The surface this antibody covers on an HD domain-containing protein from Hyphomicrobiales is made of two helical stretches and their adjoining loops. The helices present glutamates among nonpolar side chains, while the loops offer glycine, proline and exposed backbone.

Target sequence: MSELIDKAIAIATEAHEGQSSKTGGPFIDHVRRVAETVAGEDEKQVAWLHDVVEKGPGWTFERLREEGFSEAVVDAVDAMSKRDGEEYFAFVRRSIENPLARPVKRADLTDNLAQMRQMGGDDSKFAEGLRILNERYPT

Starting antibody Fv: VH: QITLKESGPTLVKPTQTLTLTCTFSGFSLSEGVRQVSWIRQPPGKALEWLALIGLAESGLNNPSLKSRLTVTKDTSKNQVVLTMTNMDPVDTATYYCARIIGTGGMDYWGQGTLVTVSS VL: DIQMTQSPSSLSTSVGDRVTITCRASQGIGSRLAWYQQKPGKAPKLLIYEASSLQSGVASRFSGSGSGTDFTFTISSLQPEDVATYFCQQASGSTFTFGQGTKLEIK

A model of the two together, with the target as the first chain:
Amino acid sequence: MSELIDKAIAIATEAHEGQSSKTGGPFIDHVRRVAETVAGEDEKQVAWLHDVVEKGPGWTFERLREEGFSEAVVDAVDAMSKRDGEEYFAFVRRSIENPLARPVKRADLTDNLAQMRQMGGDDSKFAEGLRILNERYPT
Amino acid sequence: QITLKESGPTLVKPTQTLTLTCTFSGFSLSEGVRQVSWIRQPPGKALEWLALIGLAESGLNNPSLKSRLTVTKDTSKNQVVLTMTNMDPVDTATYYCARIIGTGGMDYWGQGTLVTVSS
Amino acid sequence: DIQMTQSPSSLSTSVGDRVTITCRASQGIGSRLAWYQQKPGKAPKLLIYEASSLQSGVASRFSGSGSGTDFTFTISSLQPEDVATYFCQQASGSTFTFGQGTKLEIK
């Protein structure tokens, strides 16, 4: 299990090399913060991989299965991946219905909100996303 | 000081299997930062991406060429190998290997090797 | 599969002129677009990555812009050594697709 987390880290590092976040830092730092926020072994794998297919050149869900990630992990990464033409809040509503993706999506929205606030940017999209999640799945 | 170089046969006959080796230096696949890609260019025509492989054991092939392509690596030798089956005269092209960066650009290219498919 | 439509297919203009080449993707690709220069008998050279980022060692007269489906490559003042074919390339999704190229010549 720690071997799969190490593999997820290696894949995410490769996939996001040279990518910048909206705040200007390395994109991998966002991914790391999300992974550090979740506790479960599968949750950490999903967190490290959550943008690999969406943003990583040459990565597919099938390629992740070939690397040995479980169907549950790959399905959660799929749930975390925005589809072409998908409205953002529809994407949020879809992603939180996957139980493994849900805690990762919460961490993702929380990190994006914090980062936008730190730079003084418009955080309203991420705040609304968290509201949708918390309304649907109250803690 | 990053270099890549293609090696292999320059003439093959129709139906034969082509095997090309990309030997590179100045970076490593074992460190997990870069992928190596194969690209071809028929004379006077556009570039066509063929395959890639990196740190992960899996690679990716262009689906338009389906099962004709196999890409493998020898990380200890800094080599990536392309195998392409059932060669045809339309496969005559200059074959390149190149390094892919995380934004999907190909920042260092080999000089290319012309492969002619002719009886 | 994401098609890249590049225009014009050829362009002839004068030294010092501004050159504009466009690339259109068949679906949204974000900023996952690169621009290359290729001279006869040579491998392509990466000029622009991520739609607008200048590759190290590339002259500042080259620039790129755009996101989504419509992208523009610009040479602010054409130099004699810029005679080449220029290609765009998308890196969104599971394939890499190149435009068919724009052959740039000097009048």
């Amino acid at each position: 299990m720690s071997e799969l987390i190490d593999k997820a880290i290696a894949i995410a590092t490769e996939a996001h090399e040279g990518q910048s976040s909206k705040t200007g830092g390395p994109f991998i730092d966002h991914v790391r913060r999300v992974a550090e926020t979740v506790a479960g072994e599968d949750e950490k794998q999903v967190a490290w991989l959550h943008d690999v297919v969406e943003k990583g050149p040459g990565w597919t869900f099938e390629r992740l299965r070939e690397e040995g990630f479980s169907e549950a992990v790959v399905d959660a990464v799929d749930a975390m991946s925005k589809r072409d033409g998908e409205e953002y809040f529809a994407f949020v509503r879809r992603s939180i219905e996957n139980p493994l993706a849900r805690p990762v999506k919460r961490a993702d929205l929380t990190d994006n909100l914090a980062q936008m606030r730190q730079m003084g940017g418009d955080d309203s999209k991420f705040a609304e996303g968290l509201r949708i999640l918390n309304e649907r799945y109250p803690t | 000081q990053i270099t890549l170089k293609e090696s292999g046969p320059t003439l093959v006959k129709p139906t034969q299997t082509l095997t090309l080796t990309c030997t590179f230096s100045g970076f490593s696949l074992s460190e997990g930062v870069r992928q190596v890609s194969w690209i071809r260019q028929p004379p006077g025509k556009a570039l066509e991406w063929l395959a890639l492989i990196g740190l992960a054991e899996s690679g990716l092939n262009n689906p338009s060429l389906k099962s004709r392509l196999t890409v493998t690596k020898d990380t200890s030798k800094n080599q990536v190998v392309l195998t392409m089956t059932n060669m045809d005269p339309v496969d005559t092209a200059t074959y390149y290997c190149a390094r892919i960066i995380g934004t999907g650009g190909m920042d260092y290219w080999g000089q290319g090797t012309l492969v002619t498919v002719s009886s | 599969d994401i098609q890249m439509t590049q225009s014009p297919s050829s362009l002839s203009t004068s030294v010092g002129d501004r050159v504009t080449i466009t690339c259109r993707a068949s679906q949204g690709i974000g900023s996952r677009l690169a621009w290359y220069q290729q001279k006869p008998g040579k491998a392509p050279k990466l000029l622009i990555y991520e739609a607008s980022s200048l590759q190290s060692g590339v002259a500042s007269r080259f620039s790129g812009s755009g996101s989504g489906t419509d992208f523009t490559f610009t040479i602010s003042s054409l130099q004699p050594e810029d005679v080449a074919t220029y290609f765009c390339q998308q890196a969104s999704g599971s394939t890499f697709t190149f435009g068919q190229g724009t052959k740039l010549e000097i009048k």

Every structure and every effect on binding described here comes from computation, and none from experiment. Antibody residues carry H: or L: for the heavy or light chain, target residues have no prefix, and numbering runs sequentially along each chain. The starting antibody is the current lead until a design outranks it.

The first design makes H:G102→K in CDR-H3, where the glycine backbone hydrogen-bonds to Q19 and to the backbone of E17. It ranks far lower and is discarded. No reliable bound arrangement emerges, so the cause is uncertain, but such a close approach between backbones may leave no room for lysine.

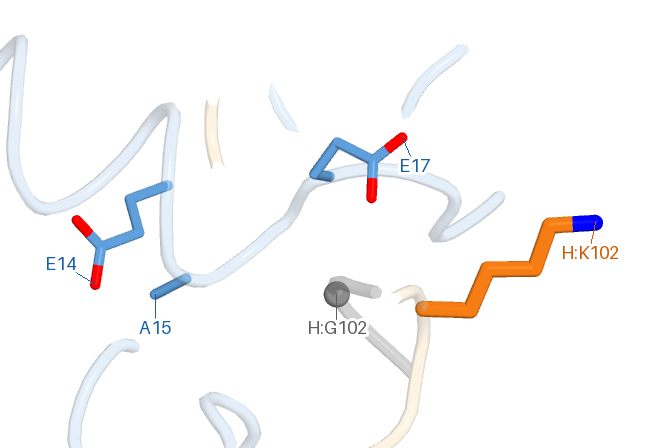
H:G102→K near E14, A15 and E17, with the old side chain gray, the new one orange and target residues blue. Throughout, dashed lines are the polar contacts of just the one model drawn; the description keeps to bonds found in a majority of the models.

H:V33→F enlarges a CDR-H1 residue that rests against E17. The design outperforms the starting antibody in silico and becomes the current lead. The ring lies against T13 and E14 instead, suggesting that it reaches a helical surface that valine is too short to cover.

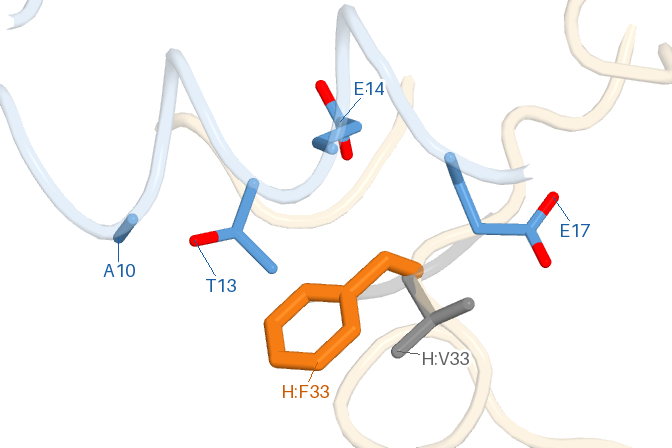
H:V33→F beside A10, T13, E14 and E17.

In CDR-H2, H:A56→Y replaces an alanine that touches W59. The substitution is predicted to diminish binding and is dropped. Tyrosine contacts A10, I11, W59 and E67, and contacts with G18 and G58 appear elsewhere, but hydrogen bonds from H:Q35 to P57, H:L55 to E14 and H:G102 to Q19 vanish. The bulky ring probably gains its packing by displacing its neighbours.

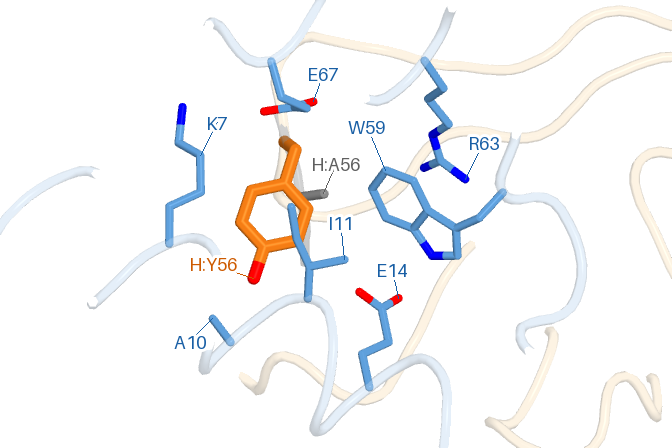
H:A56→Y among target residues including A10, I11, W59 and E67.

H:L60→D puts a carboxylate where a CDR-H2 leucine lies over G58. It is predicted to be severely damaging, and leucine stays. The complex cannot be modelled with confidence; plausibly, aspartate removes a nonpolar cover while bringing negative charge to an already acidic surface.

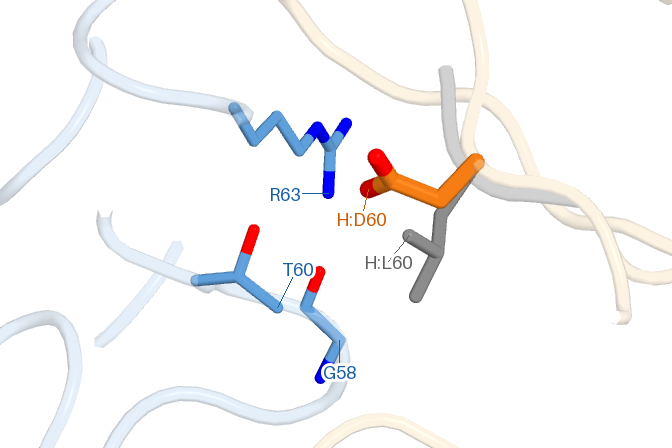
H:L60→D, laid onto the earlier design's pose, near G58, T60 and R63.

The next design pairs H:F33→V, withdrawing the ring from T13 and E14, with H:E57→R, at a CDR-H2 residue whose backbone hydrogen-bonds to E67. It ranks far below the current lead and is set aside, with no dependable placement on the target. Undoing a favorable substitution probably contributes, but the arginine's share cannot be separated.

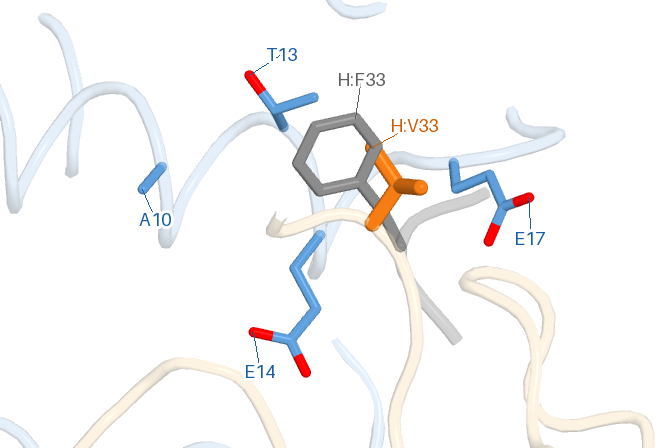
H:F33→V with A10, T13, E14 and E17.

H:S58→R alters a CDR-H2 serine that nestles against E67 and hydrogen-bonds to R63 and E67 through both backbone and side chain. This design underperforms in silico and is not kept. Arginine touches E66 and retains the backbone bond to E67, and H:L55 gains contact with A10, but the serine's other bonds disappear. A short hydroxyl seems to suit this pair of opposite charges better than a long cation does.

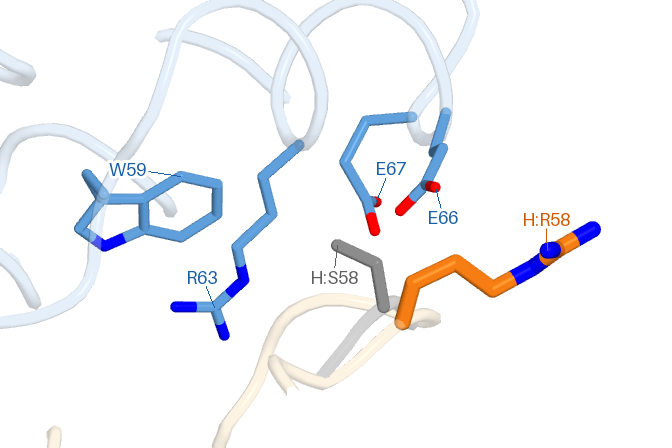
H:S58→R alongside W59, R63, E66 and E67.

H:L55→V shortens a CDR-H2 residue whose backbone hydrogen-bonds to E14. The change is predicted to be advantageous and is carried forward. Valine keeps that bond and packs against A10 and E14. H:G32 gains a backbone bond to E14, although H:F33 leaves E14 and the H:S58 side chain releases R63. The compact, branched side chain may seat more closely on the helix.

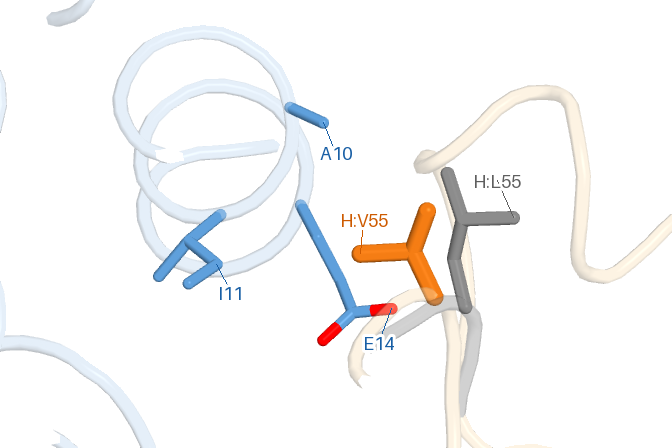
H:L55→V next to A10, I11 and E14.

H:G59→W adds an indole to a CDR-H2 position that only grazes R63 and E66. The design ranks lower, so glycine remains. Tryptophan engages those residues no better, while H:S58 regains its bond to R63 and H:I100 meets P57. These contacts do not explain the decline; the loop may need glycine's conformational freedom.

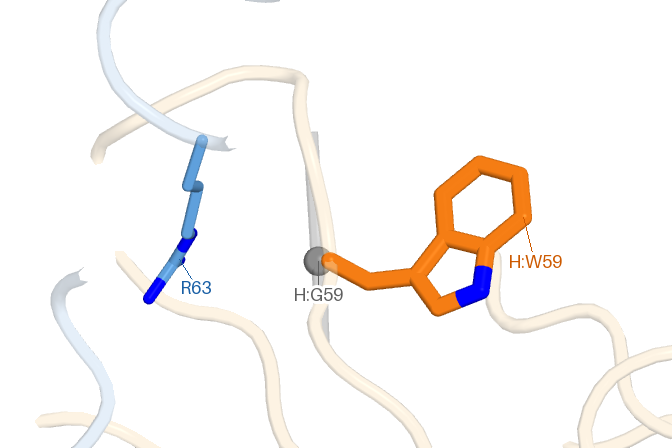
H:G59→W in the vicinity of R63.

In CDR-L3, L:F96→H exchanges the ring that covers P57 and G58. The design underperforms heavily in silico and is rejected. No trustworthy complex is available to inspect, but proline and glycine generally pack well against a nonpolar aromatic face, which the smaller, more polar imidazole may supply poorly.

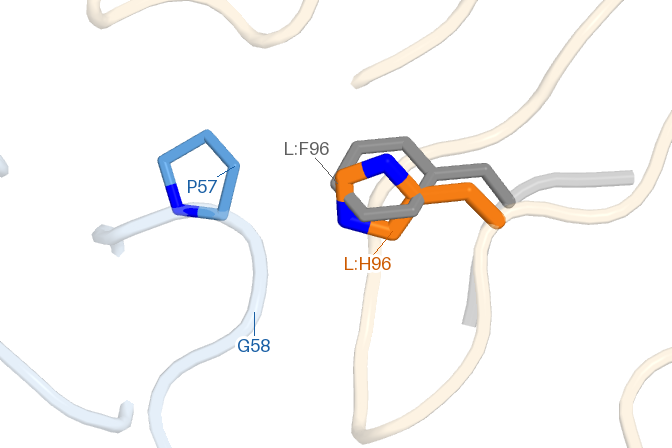
L:F96→H with P57 and G58.

H:V55→M and H:G102→W arrive together. The valine touches A10 and E14, and the glycine backbone bonds to E17 and Q19. The pair is predicted to diminish binding sharply, and neither is retained. Methionine keeps A10 and the backbone bond to E14 but no longer packs against E14, while tryptophan leans on E17 and G18 without glycine's hydrogen bonds. Neighbouring contacts with E14 and E67 also rearrange. Lost backbone pairing would fit the earlier lysine result, though either substitution could be responsible.

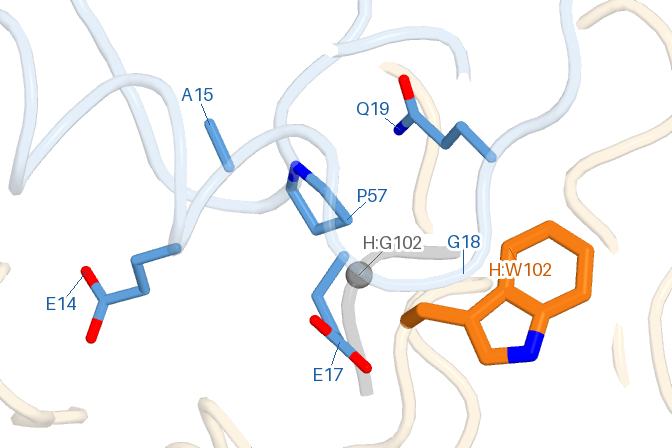
H:G102→W amid target residues including E17, G18 and Q19.

Another design combines H:E31→T, at a CDR-H1 position with no persistent target contact, and L:R32→K, at a CDR-L1 arginine that hydrogen-bonds to the E54 backbone. It ranks higher and becomes the current lead. Threonine also stays off the target, and lysine merely brushes K55. Meanwhile H:F33 extends its packing to A10 and E14, and H:G32 loses its bond to E14. The benefit may be indirect and cannot be assigned to either substitution.

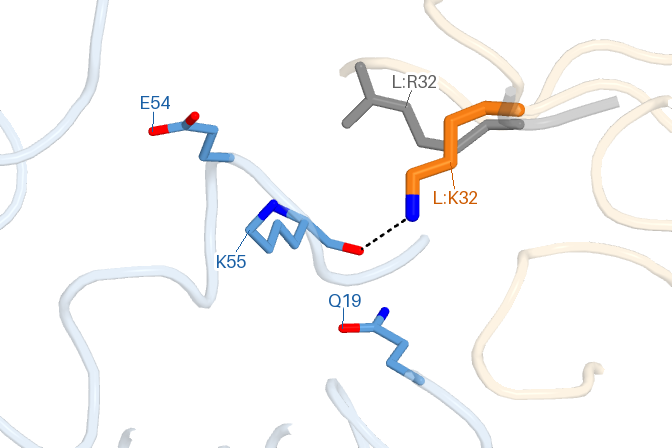
L:R32→K near Q19, E54 and K55.

H:F33→V, H:Q35→S and H:A56→L are then made at once. The phenylalanine covers A10, T13 and E14; the glutamine touches E14 and hydrogen-bonds to R63 and the P57 backbone; the alanine sits against I11, W59 and E67. The combination is predicted to be highly damaging and is abandoned. Valine touches only E17, serine bonds only to E14, and leucine keeps alanine's partners, while H:E57 and H:S58 lose their backbone bonds to the target. Shorter reach in CDR-H1 and crowding in CDR-H2 may both contribute.

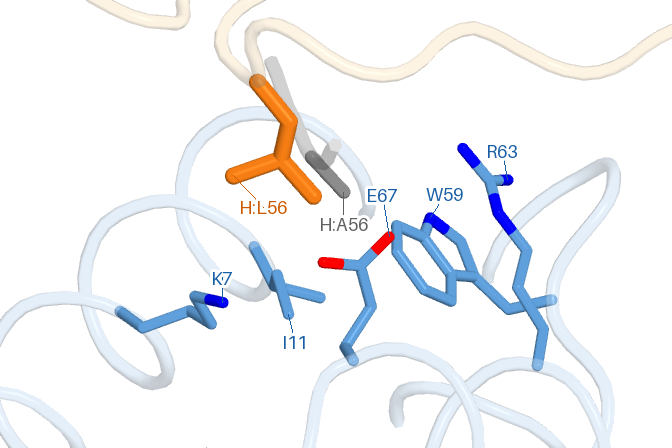
H:A56→L with K7, I11, W59, R63 and E67.

H:I100→L, at a CDR-H3 residue resting on P57, comes with H:M106→F and L:G30→D, at positions lacking steady target contact. Together they are predicted to boost binding, and all are kept. Leucine still rests on P57 and the other two remain unengaged, so the contacts offer no explanation.

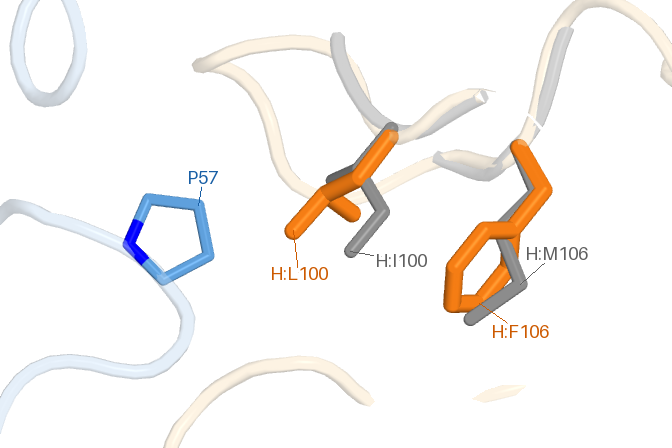
H:I100→L and H:M106→F, shown with P57.

H:I101→G removes a CDR-H3 side chain that only skims P57. The design outperforms the current lead in silico and replaces it. Glycine makes just glancing contact with E17 and P57, while H:T103 settles onto G18 and H:L100 leaves P57. Less bulk or greater flexibility may let the loop shift toward G18.

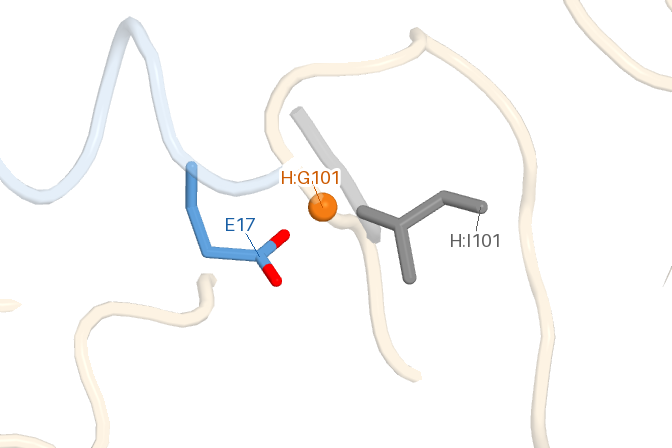
H:I101→G close to E17.

This design is the best overall and ranks far higher than the start, with a confidently modelled interface. It carries H:E31→T, H:V33→F, H:L55→V, H:I100→L, H:I101→G, H:M106→F, L:G30→D and L:R32→K.

Final sequence: VH: QITLKESGPTLVKPTQTLTLTCTFSGFSLSTGFRQVSWIRQPPGKALEWLALIGVAESGLNNPSLKSRLTVTKDTSKNQVVLTMTNMDPVDTATYYCARLGGTGGFDYWGQGTLVTVSS VL: DIQMTQSPSSLSTSVGDRVTITCRASQGIDSKLAWYQQKPGKAPKLLIYEASSLQSGVASRFSGSGSGTDFTFTISSLQPEDVATYFCQQASGSTFTFGQGTKLEIK

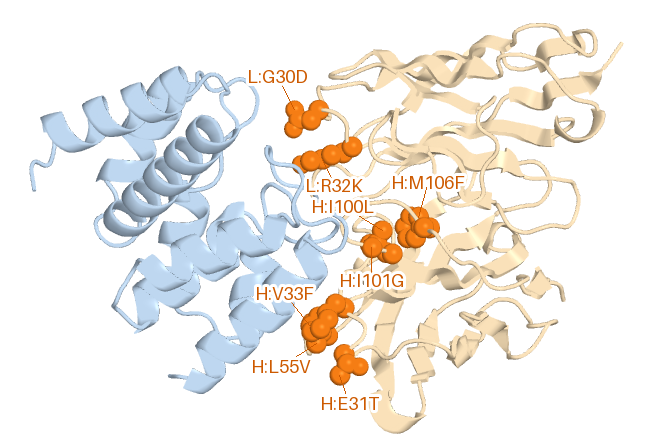
The final complex, with the target pale blue, the antibody pale orange and side chains that differ from the start as orange spheres.

Against this target, the predictions favor closely fitted nonpolar side chains around a network of hydrogen bonds. The helix bearing A10, T13 and E14 suits an aromatic H:F33 and a compact H:V55. The P57 and G58 loop suits the nonpolar L:F96 and H:L60. Near R63 and E67, the preference is for small residues: H:A56, a hydrogen-bonding H:S58 and H:G59. Glycines are likewise favored at H:G101 and H:G102, where CDR-H3 approaches the loop from E17 to Q19. The H:R34 salt bridge to E17 and the H:Q35 bonds to P57 and R63 appear in both the starting and final models, although neither residue is varied alone. The predictions disfavor polar replacements over P57 and G58, and bulky side chains where the antibody backbone bonds to the target, even when that bulk adds contacts.